Student: The target is a thioredoxin family protein from Rhodospirillales: MFESPSCHWCLRWHAEIGPIYPNTPESRCAPLRRVDVDAPRPADLSEVSPIVFTPTFVVVDGGKEIARLVGYAGEDFFWPLLARELVKLPGACPN

The starting minibinder has 92 residues: GKEEDIKRQLAVIERLEKAMKEKGLFEKNPNILAVKFELNEKDPNAIDMTAILRDKNGKPVLFPMMIKSLSDGVADELIEVLKEKAEAIQAQ

Backbone model:
Amino acid sequence: MFESPSCHWCLRWHAEIGPIYPNTPESRCAPLRRVDVDAPRPADLSEVSPIVFTPTFVVVDGGKEIARLVGYAGEDFFWPLLARELVKLPGACPN
Amino acid sequence: GKEEDIKRQLAVIERLEKAMKEKGLFEKNPNILAVKFELNEKDPNAIDMTAILRDKNGKPVLFPMMIKSLSDGVADELIEVLKEKAEAIQAQ
Repeated sequence: MFESPSCHWCLRWHAEIGPIYPNTPESRCAPLRRVDVDAPRPADLSEVSPIVFTPTFVVVDGGKEIARLVGYAGEDFFWPLLARELVKLPGACPN
Repeated sequence: GKEEDIKRQLAVIERLEKAMKEKGLFEKNPNILAVKFELNEKDPNAIDMTAILRDKNGKPVLFPMMIKSLSDGVADELIEVLKEKAEAIQAQ
């Protein structure tokens, strides 16, 4: 999850989804990593495309960007939209 | 200063609104109902955006985000994100 301290919608995601995410099948194949866009990018994420919008959820495998989910459309759409991106991982991810 | 930061943010907002009008965003994408831009008071290099999208049942869906990069290509990137998100929400 690429985010910023000034991103109101990032805070909303952490309030609504954040407490739930660790207990989900999605988290087991895609553990949450929080990345501050205002900080120097971690070297292991150097191949991730530029982040223009926050929040942006980037699915990474082996240091490579597989997919991205831009923005947060609320609880009802987050899970099905995330699941559509997670199917791009090599290997089975629970639905 | 703060005035220069606000002027920069307003200029980007004007550019974004002009690009959406010139591209016929709402005319070509009936499931994108509205887009609103606001100054981000905490980050002078960002703009807040809220889109209202339509789901498959015609219900409005809020799609907010912060625009973090204000480069020349940001308008085209935003338009593409809005079109893709509207299509994805319709598919749910």

Where do they meet?

Tutor: The binder's third strand and the following loop lie across target loops, making backbone hydrogen bonds to the target's Val52 and Thr54. That strand and the second helix surround target Phe53. Binder Lys68 forms a salt bridge with target Asp38, Pro64 rests against target Trp9, and the binder's C-terminal end covers target Phe77. All structures and binding effects here are computed, not measured.

Student: What do I67Y and I89T do in the first trial?

Tutor: They are predicted to weaken binding. Tyr67 keeps isoleucine's contact with target Phe53 and adds Val52, but binder Ser69 loses its backbone bond to that valine. On the helix, Thr89 still meets target Phe77, though with a less hydrophobic side chain. The starting design remains the parent.

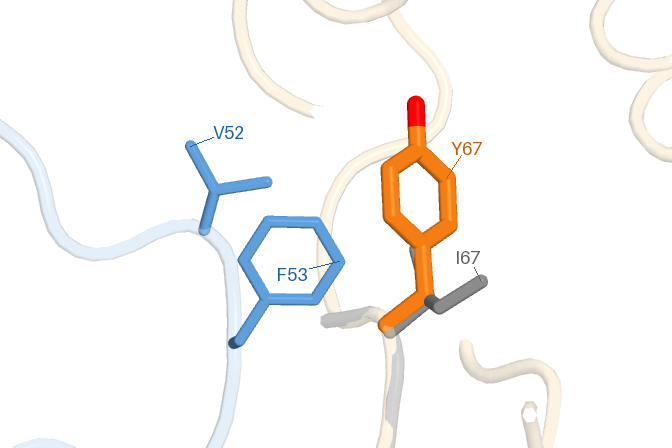
I67Y beside target Val52 and Phe53, with the old side chain gray, the new one orange and target residues blue. These views use one predicted model apiece and draw its polar contacts as dashes; the text counts only contacts that most of the models share.

Student: What about D43E, V74L and V81A?

Tutor: Computed binding goes down. Glu43 gains a hydrogen bond to target Ser6 but stays near the like charge of Asp38. On the helix, Leu74 reaches target Phe53 more fully, while Ala81 loses target Val70. That lost hydrophobic cover may outweigh the gains.

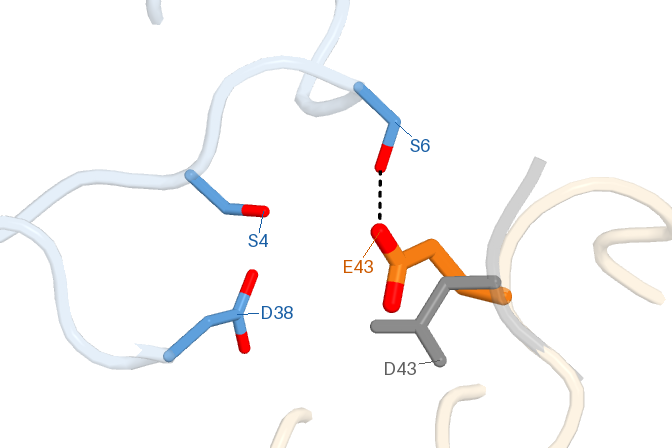
D43E near target Ser4, Ser6 and Asp38.

Student: And P64F, L78I and Q92K?

Tutor: Together they are predicted to be neutral, so the parent stays. Unlike proline, Phe64 has a backbone NH, and it bonds to the backbone of target Tyr72 while touching Trp9 and Arg12. Ile78 keeps target Phe53. Lys92, however, largely gives up glutamine's contacts with target Phe77, Pro80 and Leu81, perhaps cancelling the gain.

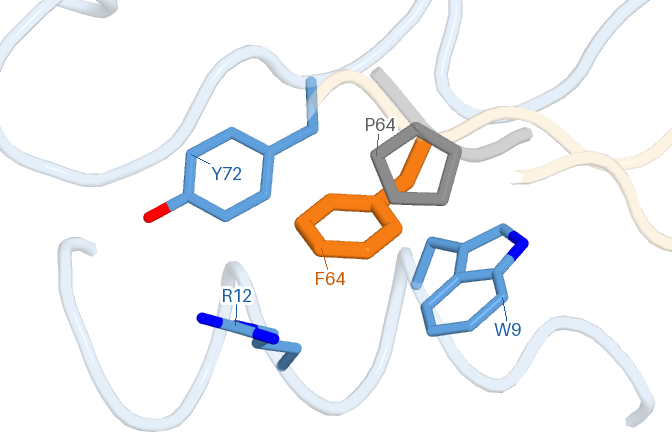
P64F with target Trp9, Arg12 and Tyr72.

Student: How do F63L, I67L and K85E fare?

Tutor: Predicted binding is about the same, and they are not kept. Leu63 retains target Gly71 and Ala73 but loses Val70, which binder Met65 now touches. Leu67 still meets target Phe53, and Glu85, like the lysine, bonds to the backbone of target Val70.

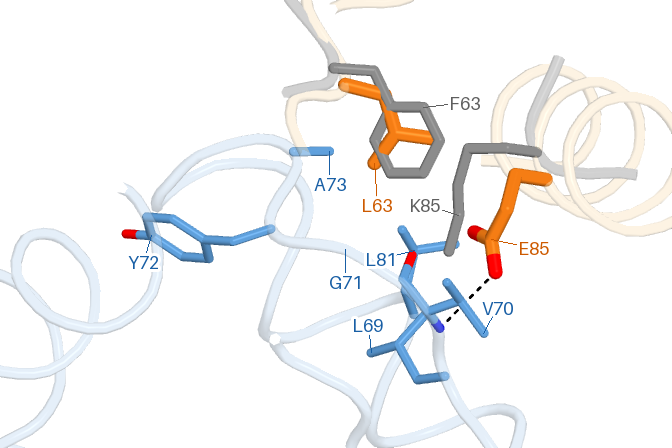
F63L and K85E around target Val70, Gly71 and Ala73.

Student: What happens with M65Y, S69F and Q92K?

Tutor: This variant is predicted to bind far worse, and it cannot be placed reliably on the target. In the parent, Met65 lies against target Phe53 and Ser69 against target Val52. Two new rings might crowd that region, but there are no dependable contacts to confirm it.

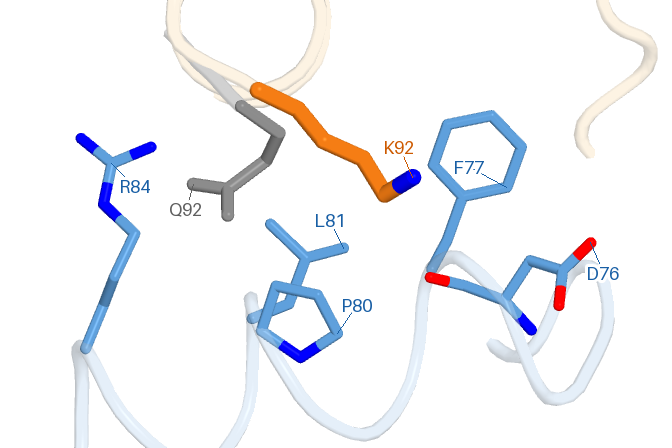
Q92K with target Phe77, Pro80 and Leu81.

Student: And the trial with F63V, M66Y and E77T?

Tutor: It is predicted to be deleterious. Tyr66 adds hydrogen bonds to the target backbone at Ser6 and His8, but binder Asn40 and Lys42 lose hold of that serine. The smaller Val63 no longer reaches target Val70 or Gly71, while Thr77 adds target Val52. New bonds may count for little when existing contacts disappear.

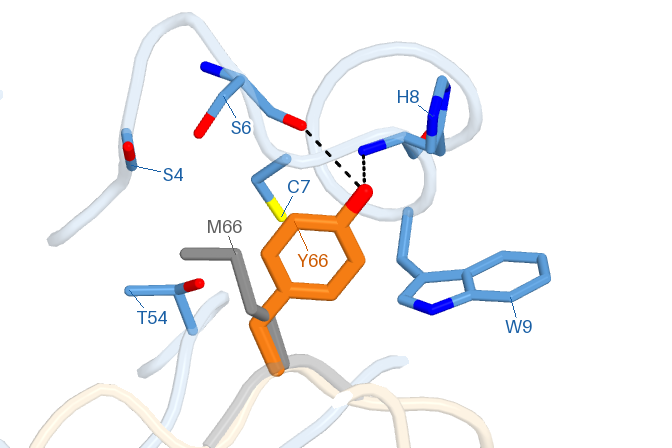
M66Y beside target Ser6, Cys7, His8 and Trp9.

Student: What do D43T and I67V give?

Tutor: Weaker predicted binding. Thr43 removes a negative charge near target Asp38 and bonds to Ser6, yet binder Asn40 and Lys42 again lose that serine. Val67 still touches target Phe53, though with one carbon fewer it may cover the ring less well.

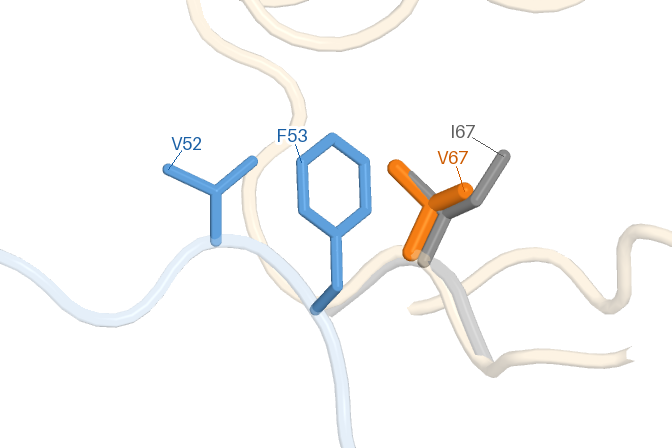
I67V next to target Val52 and Phe53.

Student: How about L39A and M65N?

Tutor: The pair is predicted to weaken binding. Binder position 39 has no lasting target contact either way. Asn65 still meets target Phe53, but a polar amide probably suits that ring less than methionine does. Binder Ser69 also loses its backbone bond to target Val52.

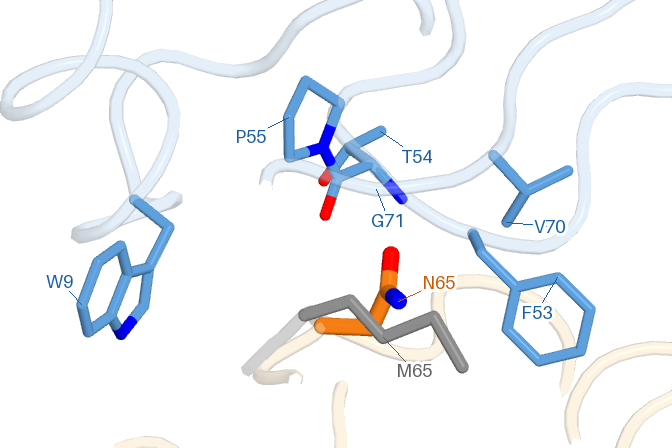
M65N among target Trp9, Phe53 and Val70.

Student: And M65E with L78A?

Tutor: Computed binding drops sharply, leaving no trustworthy model of the complex. Met65 and Leu78 both lean on target Phe53 in the parent. Charging one and shortening the other plausibly dismantles the ring's hydrophobic surroundings.

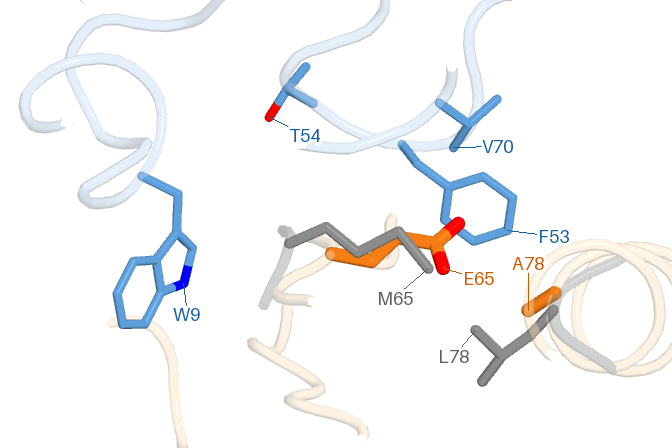
M65E and L78A laid onto the parent's pose, near target Phe53 and Val70.

Student: What comes of M49G, E77Y and I89L?

Tutor: They are predicted to be strongly deleterious, which the contacts hardly explain. Tyr77 keeps target Phe53 and adds Val52 and a hydrogen bond to Arg68. Leu89 keeps target Phe77, though binder Gln92 loses it. Position 49 has no stable target contact, but glycine there may destabilize the binder's second strand.

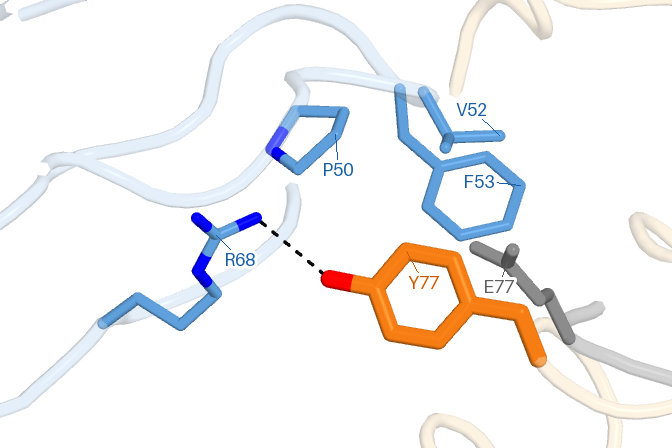
E77Y with target Val52, Phe53 and Arg68.

Student: What about M65L and M66Q?

Tutor: They are predicted to strengthen binding, and this design becomes the parent. Leu65 touches target Val70 as well as Phe53. Gln66 keeps the backbone bond to target Thr54 and adds hydrogen bonds to Ser6 and Thr54, while binder Lys68 gains one to target Ser4. Each side chain seems to match its surroundings, one hydrophobic and one polar, but their contributions cannot be separated.

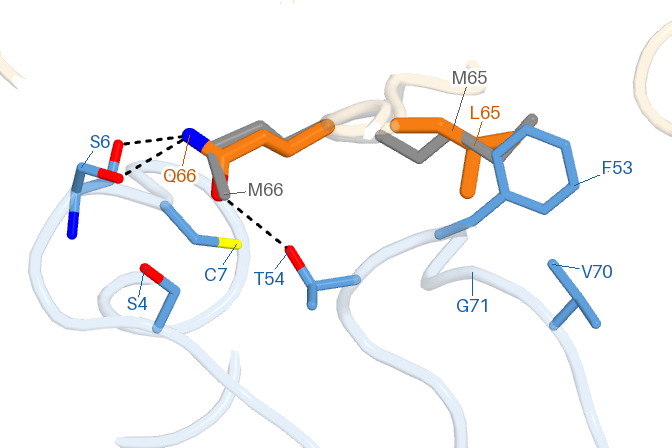
M66Q and M65L with target Ser6, Phe53, Thr54 and Val70.

Student: How do L39P and K85I compare with that parent?

Tutor: The variant is predicted to bind worse. Isoleucine cannot make lysine's side-chain hydrogen bond to the backbone of target Val70, and it only grazes Leu81. Pro39 makes no consistent target contact, though it could alter its own loop.

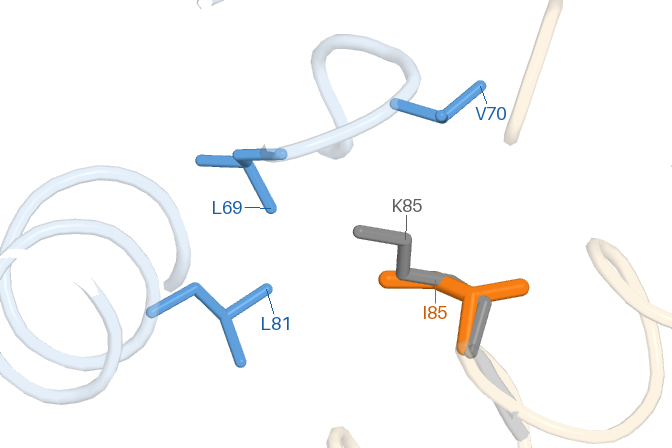
K85I near target Val70 and Leu81.

Student: And L65V, K68R and K85R?

Tutor: These are predicted to be neutral, so the parent is unchanged. The arginines preserve what the lysines do: Arg68 keeps the salt bridge to target Asp38, and Arg85 the bond to target Val70. Val65 loses target Val70 but still offers Phe53 a hydrophobic surface.

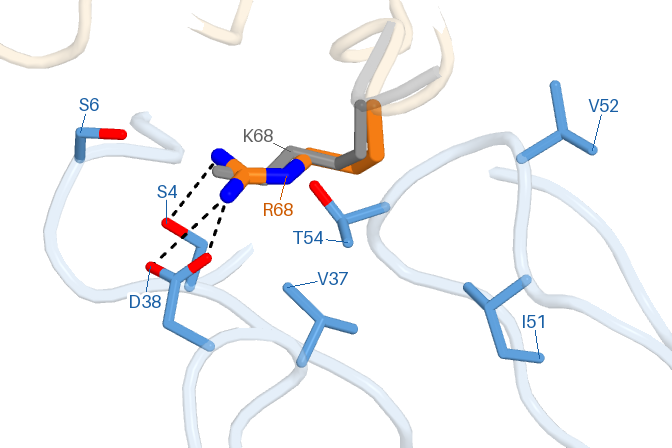
K68R with target Ser4, Asp38 and Val52.

Student: What do K42D, D55K and P64G do?

Tutor: Computed binding goes up greatly, and all three mutations enter the parent. Gly64 trades proline's contact with target Trp9 for a backbone bond to Tyr72. Binder Thr50 now hydrogen bonds to that tryptophan, and Leu62 settles against it. Lys55 gains contact with target Phe77, while Asp42 only brushes target Ser6. Phe64 makes the same backbone bond in a neutral trial, so glycine's small size or the accompanying mutations may matter too.

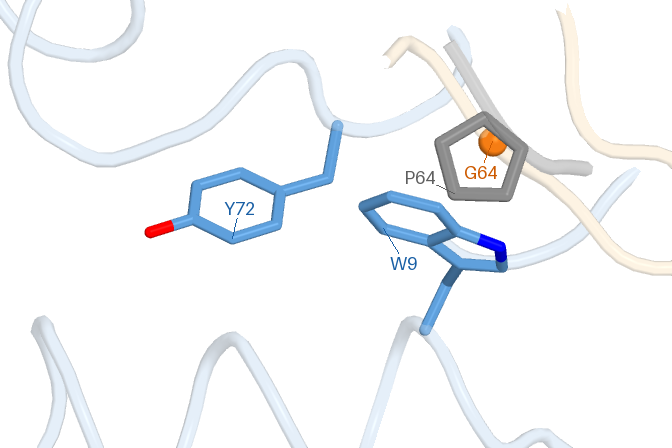
P64G beside target Trp9 and Tyr72.

Student: How about D42E, L62K and L65Y?

Tutor: They are predicted to be deleterious. Glu42 moves against target Ser6, and Tyr65 adds target Val70 and Gly71. But Lys62 scarcely reaches target Trp9, and binder Thr50 loses its bond to that ring. A replacement bond from the backbone of binder Met49 apparently does not compensate.

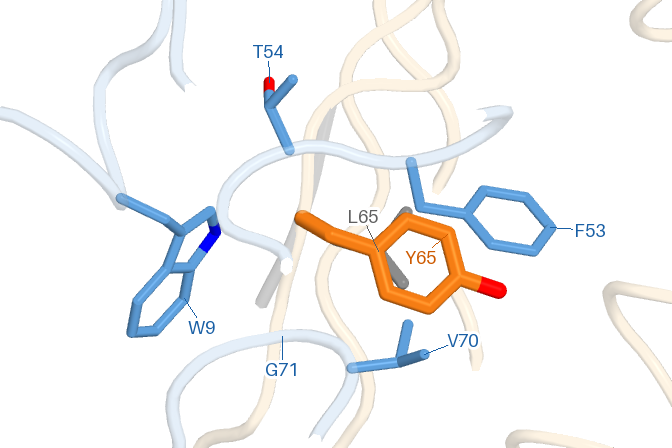
L65Y among target Trp9, Phe53, Val70 and Gly71.

Student: And E77K with I89K?

Tutor: This design is predicted to bind far worse. Lys77 still touches target Phe53 and Lys89 target Phe77, but binder Thr50 loses target Trp9, and binder Gln92 loses target Leu81. Replacing isoleucine with a charge beside a hydrophobic patch may be costly, as may the charge reversal at 77.

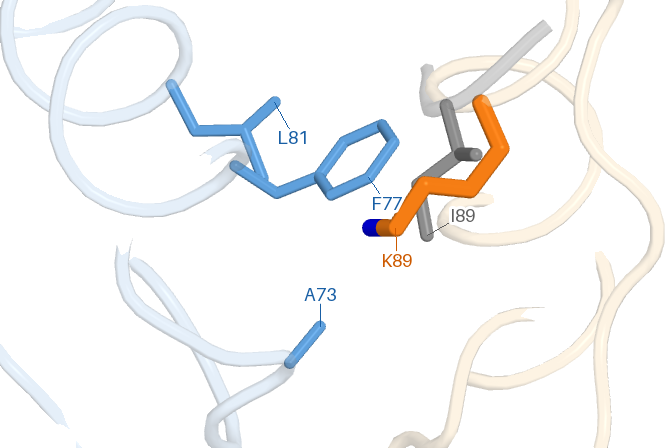
I89K near target Ala73, Phe77 and Leu81.

Student: Which design comes out best overall?

Tutor: The one carrying K42D, D55K, P64G, M65L and M66Q, which is predicted to bind far better than the start: GKEEDIKRQLAVIERLEKAMKEKGLFEKNPNILAVKFELNEDDPNAIDMTAILRKKNGKPVLFGLQIKSLSDGVADELIEVLKEKAEAIQAQ

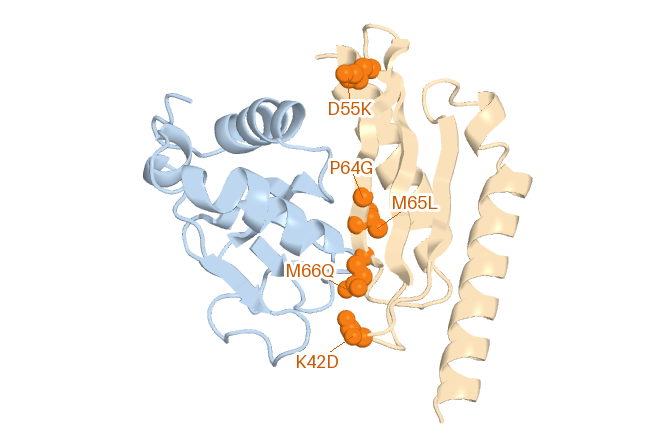
The final complex, with the target pale blue, the binder pale orange and side chains that differ from the start as orange spheres.

Student: So what does this target want from a binder?

Tutor: The mutations come in groups, so individual preferences are inferences. The predictions favor a strand that bonds to the target backbone, from binder positions 64, 66 and 68 to target Tyr72, Thr54 and Val52. They favor glycine at 64, glutamine at 66 beside target Ser6, and a positive charge at 68 facing target Asp38.

Around target Phe53, they favor aliphatic binder residues such as Leu65, Ile67, Leu78 and Val81. Binder Thr50 and Leu62 suit target Trp9, Ile89 and Gln92 suit target Phe77, and position 85 does best with a side chain that can bond to the backbone of target Val70. They disfavor designs with polar, charged or aromatic residues at binder position 65, alanine at 78 or 81, lysine at 62 or 89, or glycine at 49.